The target is the DNA-binding transcriptional regulator YhcF, a GntR-family protein from Sphingobacterium.

Target sequence: MLFTSDKPIYQQLVELIQIDILENKWPEGERVPSVRELAGNLEVNPGTVMRAYEQLQEEQILFNLRGRGLFVAEHAKAIILKSQQRYMIELEMPNFIKKMKQLDISIEEFIKQHNQS

Starting nanobody: QVQLQESGGGLVQAGGSLRLSCAASGGISGINIMAWFRQAPGKAREFAAGIILIGDTTDYEDSVKGRFTISRDNAKNTMYLQMNSLKPEDTAVYYCAAERGSLWPKPYEPDAYDYWGKGTQVTVSS

This is the structural model for those sequences.
């Protein structure tokens, strides 16, 4: 969602960083911006960046090299994609299908229309 | 790809007001920086106003501060530019621009933005 503000800012930042990694703007194996650098560029609280980086480390997407900073994990893209696929399959798709059934929209007709466009 | 559609331009007398809209659609997930640029006849495209969506941080070019206000409607995926106290010098084509991710933003430079609308004409008569 482009213009949602119902998530904590740190979680919005986690999602933005994941996109940067998937698009090779933050290449695997390379150093990420420091907390101060990123906070300054985005004009967000450094504590927010710290929390986002902590979550990405917990997810093994980033790792710390003592004395050298934080780096993108070598297989970070695979981790991100698997996590996003799992979230879509386990949460978003069931909810979307539930709404389609409530509105009497055929899943088969939806797929047929989508493949034609 | 991200599609941006501007609207709300037109002819207005000096001292008047206009509100521009920029509706975003398509693959808009991850857009975090949006801006309005303007291009007067015979001049380069110049930053007018911008917003970093995470945290709602806005910035304005000096000549429009206090007169222009950027805002947004999250439900409609639409950014607005409220332009008050318009001057003939504000006459330009106004472009909406957008960019993805947690990049190192350079909001004042057109090269920072991959996605652009077609523009909407604003003409301020004296």

No binding measurement stands behind anything said here: the structures are computed, and so is every verdict on a design.

Round one makes two substitutions in the nanobody, numbered straight along its chain: I28V in CDR1 and I54K in CDR2. In the starting model, I28 packs against the target's L2, while I54 sits against the target's I9, Q12 and L13. The pair underperforms the incumbent in silico by a wide margin, and the starting design stays. The model finds no placement it trusts, so there are no new contacts to read. A likely contributor is K54, which brings a positive charge to a largely greasy patch, though V28 changes too.

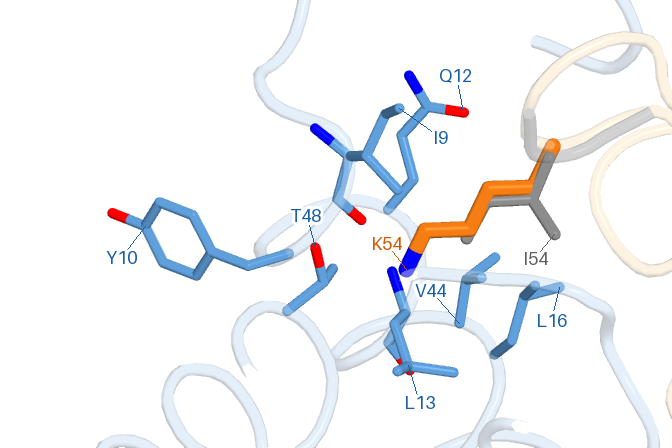
Close-up of I54K laid onto the earlier design's pose, with the old side chain gray, the new one orange and target residues such as I9, Q12 and L13 blue. In every panel, a dashed line is a polar contact in that particular model; some don't hold up in repeat predictions, and the text doesn't count them.

Round two returns to the starting design and takes I54F, S102T and L103M. I54 has the contacts just described. In CDR3, S102 packs on the target's L16 and hydrogen-bonds D20, partly through its own backbone, while L103 only grazes K25. This version runs level with the incumbent in silico, which therefore stays. F54 reaches further, adding the target's F3, L16, L42 and V44. T102 keeps the D20 bonds, and M103 gains a backbone hydrogen bond to N41. Against that, binder I52 loses L42 and N77 loses F3, so gains and losses may roughly cancel.

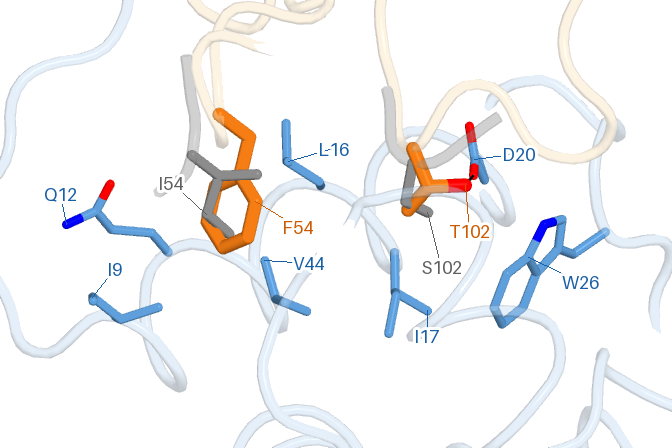
Close-up of I54F and S102T, with target residues including I9, L16, D20 and V44.

Round three, again from the starting design, combines I28L, G55N, S102L and L103F. I28 packs on the target's L2, G55 in CDR2 just brushes I9, S102 holds D20 and touches L16, and L103 has little beyond slight contact with K25. The set underperforms the incumbent in silico by a wide margin, and the incumbent stays. No reliable pose emerges. Leucine at 102 cannot offer the polar side chain that serine has near D20, which may hurt, but four changes at once leave the blame unassigned.

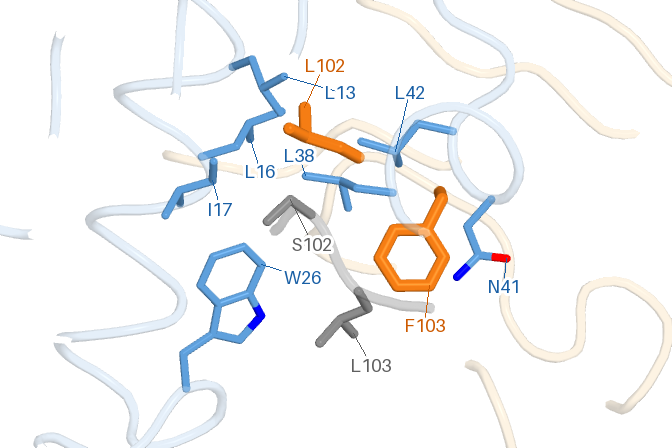
Close-up of S102L and L103F laid onto the earlier design's pose, with target residues including L16, I17, W26 and L42.

Round four tries I31V, I54W and R100N on the starting design. I31 in CDR1 lightly touches the target's L2, I54 packs on I9, Q12 and L13, and R100 in CDR3 skims E23 and K25. In silico, the triple substitution underperforms the incumbent badly, so nothing carries forward. The predicted complex is not one to trust. Tryptophan is much larger than isoleucine and may be too big for this patch; equally, N100 gives up a positive charge near the target's E23.

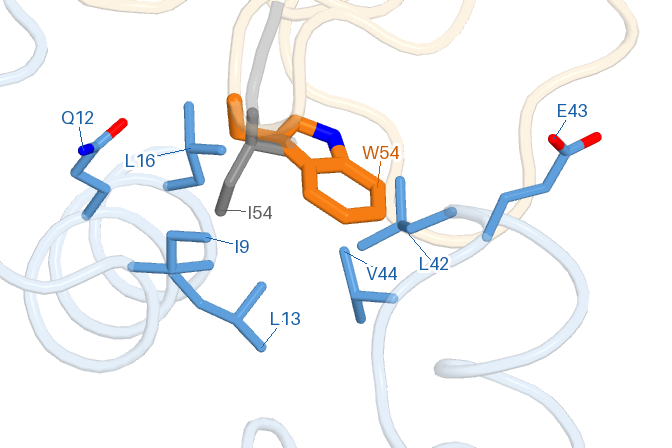
Close-up of I54W laid onto the earlier design's pose, with target residues including I9, L13, L16 and L42.

Round five makes two CDR3 substitutions in the starting design, S102G and W104F. S102 packs on the target's L16 and hydrogen-bonds D20, and W104 hardly meets N41. This design outperforms the incumbent in silico by a plain margin and becomes the new incumbent. G102 keeps only its backbone hydrogen bond to D20. F104 now packs on the target's P33, E37, L38 and N41, and the neighboring L103 gains L13, L16 and I17, while I52 loses L42. The added nonpolar contact probably helps, but the two substitutions are not separated.

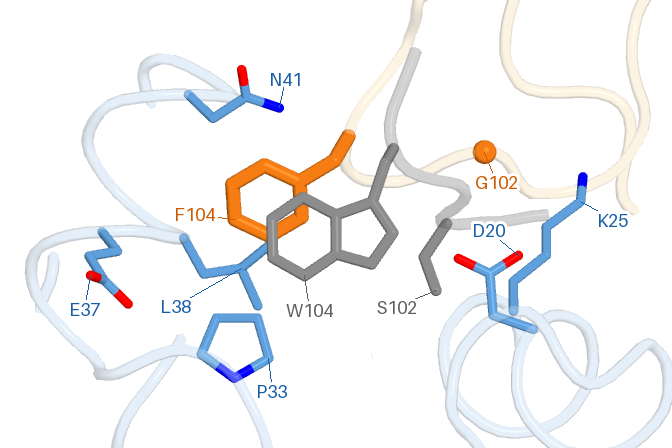
Close-up of S102G and W104F, the old binder laid onto the new pose, with target residues including D20, P33, E37 and L38.

Round six starts from that incumbent and takes G30L and G102T. G30 in CDR1 lies lightly against the target's L2, L16 and I19; G102 has its backbone bond to D20. The pair underperforms the incumbent in silico, plainly though not drastically, and is dropped. Both new residues do make contact: L30 packs on E15, L16 and I19, and T102 on L16, D20, L38 and L42, with a second hydrogen bond to D20. Yet I31 and L53 both lose L2, and L103 loses L13. Those losses may outweigh the gains, a caution against judging a residue by its own contacts alone.

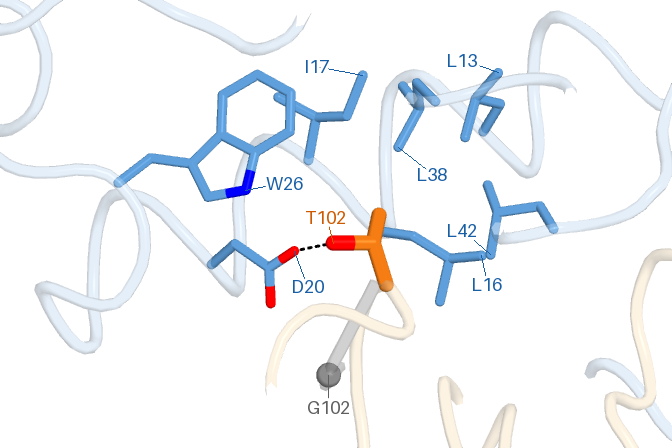
Close-up of G102T, with target residues including L16, D20, L38 and L42.

Round seven applies L53P, T57A, G101S and L103Y to the incumbent. In CDR2, L53 packs on the target's L2 and F3, and T57 on E43. In CDR3, G101 grazes L16, I19 and D20, while L103 is buried among L13, L16, I17, D20, W26 and L42, with backbone hydrogen bonds to D20 and N41. The four together underperform the incumbent in silico by a large margin, and it stays. The model offers no dependable arrangement. Tyrosine at 103 is bulkier than leucine and carries a polar hydroxyl, a plausible misfit in nonpolar surroundings, but not a proven cause.

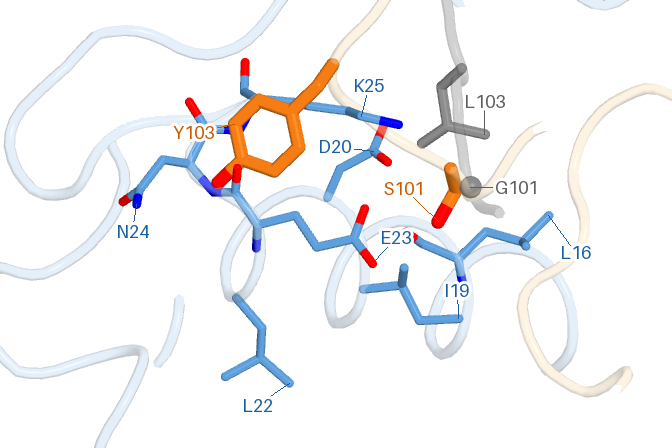
Close-up of G101S and L103Y laid onto the earlier design's pose, with target residues including L16, I19, D20 and K25.

Round eight brings I28W, I52H, I54Q and F104W to the same incumbent. I28 packs on the target's L2; I52 slightly touches N41 and L42; I54 sits on I9, Q12, L13, L16 and L42; F104 packs on P33, E37, L38 and N41. The result underperforms the incumbent in silico, again heavily, and the incumbent holds. Its pose is too uncertain to interpret. Histidine and glutamine both put polar groups where isoleucine met mostly greasy residues, a reasonable suspect among four.

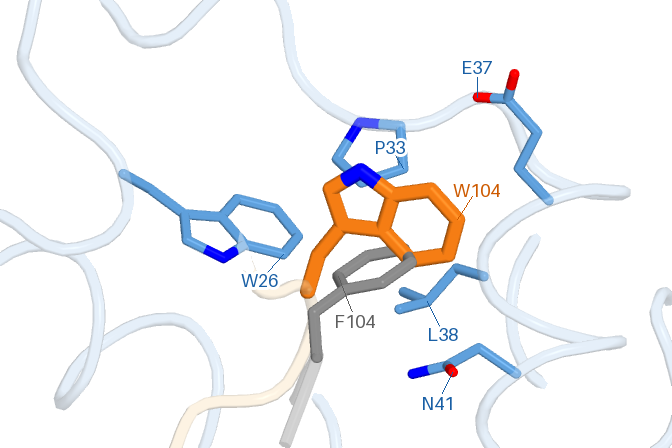
Close-up of F104W, with target residues including P33, E37, L38 and N41.

Round nine rewrites a stretch of CDR3 in the incumbent: R100L, G101R and G102S. R100 packs on the target's I19 and makes a backbone hydrogen bond to K25, G101 brushes L16, I19 and D20, and G102 bonds D20 through its backbone. In silico this trio underperforms the incumbent by a wide margin, leaving it in place. The model does not commit to a binding arrangement. R101 puts a long, charged side chain where glycine had none, which may crowd the contact, though its neighbors change as well.

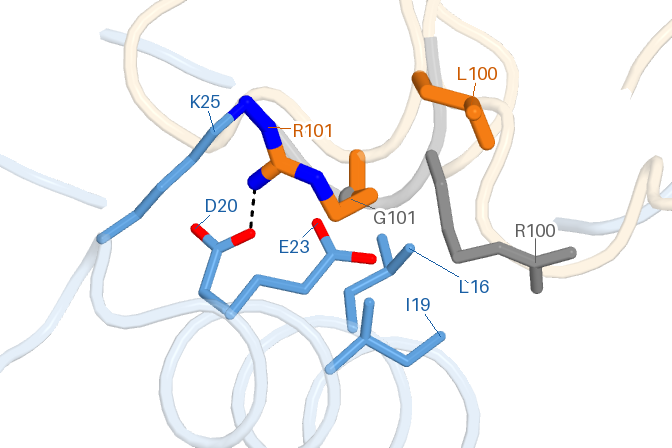
Close-up of R100L and G101R, with target residues including L16, I19, D20 and E23.

Round ten pairs G55N with R100G in the incumbent. G55 has only light contact with the target's L42 and V44, whereas R100 packs on I19 and hydrogen-bonds K25 through its backbone. The pair underperforms the incumbent in silico by a large margin and is set aside. No credible pose is left to inspect. Glycine at 100 has no side chain to cover I19, one likely loss, but N55 cannot be cleared.

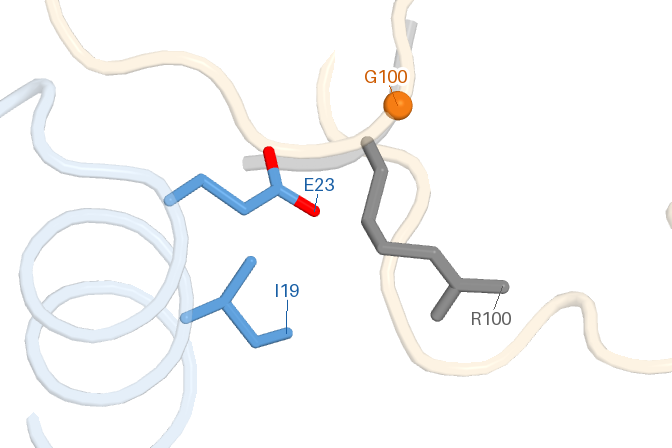
Close-up of R100G laid onto the earlier design's pose, with the target's I19 and E23.

Round eleven gives the incumbent L53F, D56S, E99A and P105V. L53 packs on the target's L2 and F3; D56, also in CDR2, has no steady contact; E99 in CDR3 forms a salt bridge with K25; P105 just touches N41. This combination outperforms the incumbent in silico by a plain margin and takes its place. F53 keeps F3 but not L2, A99 merely grazes K25, and S56 and V105 have no steady contact. N74 loses its hydrogen bond to the backbone of F3. Binder D114 now forms a salt bridge with K25, perhaps making up for E99. Beyond that, the contacts don't explain the gain.

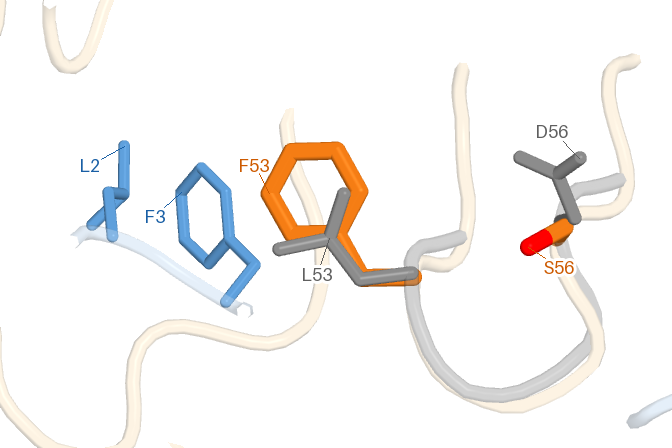
Close-up of L53F and D56S, with the target's L2 and F3.

Round twelve puts two methionines into CDR1 of the new incumbent, I28M and N32M. I28 packs on the target's L2, and N32 on L16. The double substitution underperforms the incumbent in silico by a wide margin, and the incumbent remains. The predicted placement is unreliable. Methionine is nonpolar, so polarity alone gives no reason for the failure, and the earlier contacts don't supply one.

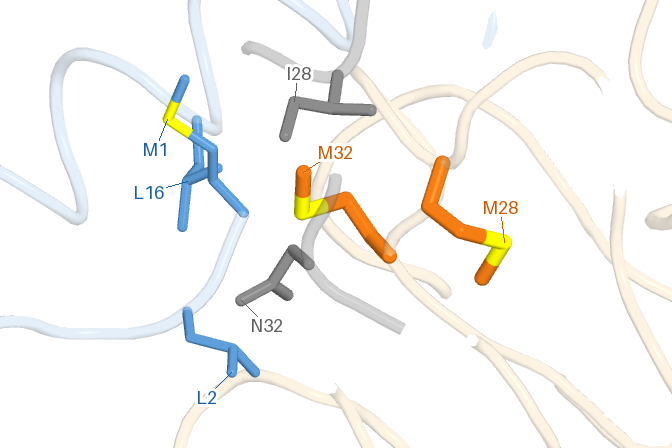
Close-up of I28M and N32M, with the target's M1, L2 and L16.

Round thirteen tests G30T, N32G and R100W on the incumbent. G30 lightly meets the target's L16 and I19, N32 packs on L16, and R100 packs on I19, forms a salt bridge with E23 and hydrogen-bonds K25 through its backbone. The trio underperforms the incumbent in silico, far behind it, and is not kept. Once more the model gives no trustworthy pose. Tryptophan has no positive charge to pair with E23, which may matter, alongside the side chain lost at 32.

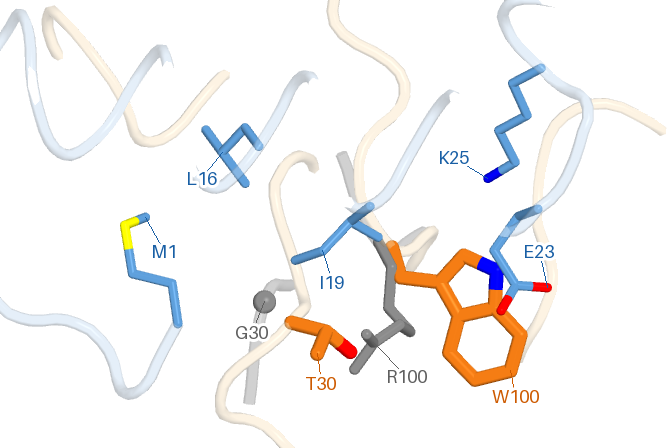
Close-up of G30T and R100W, with target residues including L16, I19, E23 and K25.

Round fourteen takes I28T, G101P and L103F into the incumbent. I28 packs on the target's L2; G101 grazes L16, I19 and D20; L103 packs on L13, L16, I17, W26 and L42, with backbone hydrogen bonds to D20 and N41. In silico the set underperforms the incumbent by a large margin, so the incumbent stays. The model cannot place it with confidence. Phenylalanine is larger than leucine and may not fit the same surroundings, but T28 and P101 are equally open to suspicion.

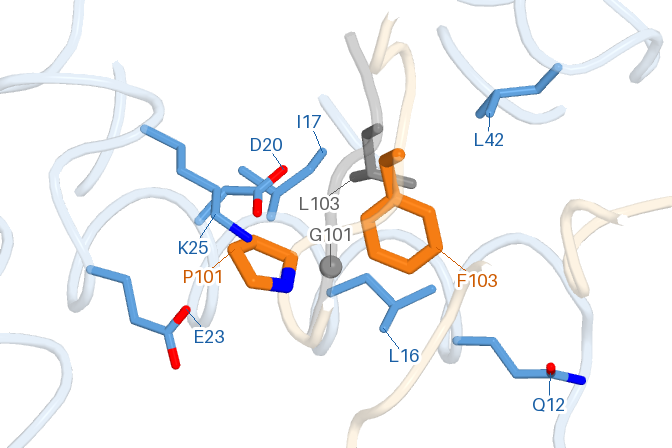
Close-up of G101P and L103F laid onto the earlier design's pose, with target residues including L16, I17, D20 and L42.

Round fifteen makes I31V, F53L and T57P in the incumbent. I31 lightly touches the target's L2 and F3, F53 packs on F3, and T57 packs on E43. The new version outperforms the incumbent in silico by a plain margin and replaces it. V31 packs on L2, L53 regains L2 while keeping F3, and P57 adds L42 to E43. Framework residue R72 also gains F3, while M34 loses F3 and D114 loses its salt bridge with K25. The extra nonpolar contact with L2 and L42 probably helps, without showing which substitution matters most.

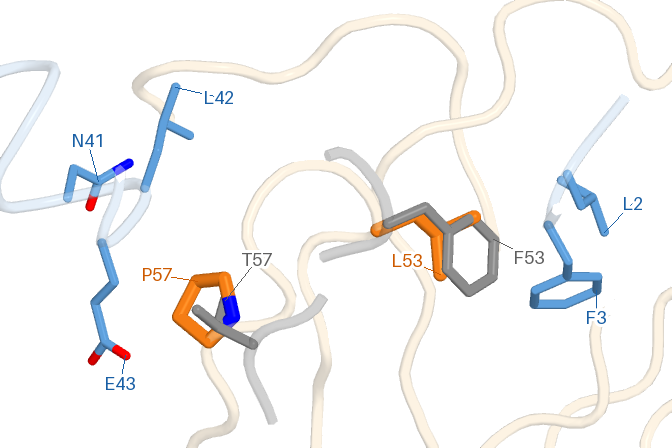
Close-up of F53L and T57P, with the target's L2, F3, L42 and E43.

That leaves the design from round fifteen as the overall best, predicted to be far better than the starting nanobody.

Final design: QVQLQESGGGLVQAGGSLRLSCAASGGISGVNIMAWFRQAPGKAREFAAGIILIGSPTDYEDSVKGRFTISRDNAKNTMYLQMNSLKPEDTAVYYCAAARGGLFVKPYEPDAYDYWGKGTQVTVSS

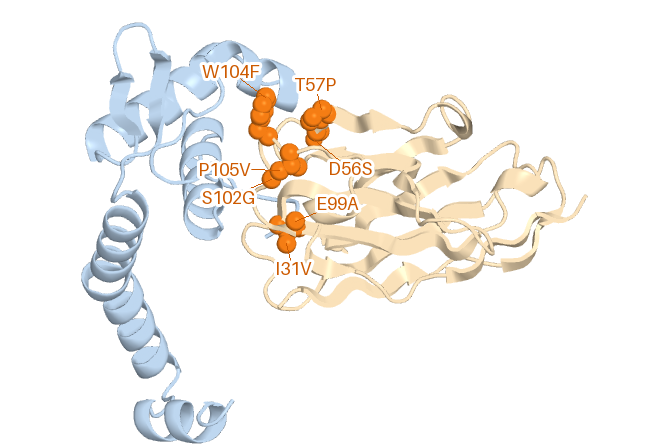
The whole final complex, with the target pale blue, the binder pale orange, and side chains that differ from the start shown as orange spheres.

So what does this target want from a binder? The predictions favor nonpolar side chains of moderate size at the center. Position 54 keeps isoleucine against I9, L13, L16 and L42; phenylalanine runs level in company, while lysine, glutamine and tryptophan appear only in rounds that fail badly. Position 103 favors leucine: methionine appears in the level round, phenylalanine and tyrosine only in failures. At 104, phenylalanine looks better than tryptophan against P33 and E37.

Around the edge, isoleucine at 28 meets L2, and all five replacements sit in failed combinations. Position 31 accepts isoleucine or valine, and 53 accepts leucine or phenylalanine, with proline at 53 seen only in a failure. Proline at 57 belongs to the best design.

For charge, the predictions favor arginine at 100, facing E23 and I19; every replacement there fares badly, though never alone. E99's salt bridge with K25 seems dispensable. Glycine at 102 holds D20 through its backbone, and the extra contacts of threonine bring no clear advantage.

The things to avoid are polar or charged groups at 54, larger aromatics at 103, and side chains at glycines 55 and 101. Because most substitutions arrive together, these are leanings to test one at a time, not settled rules.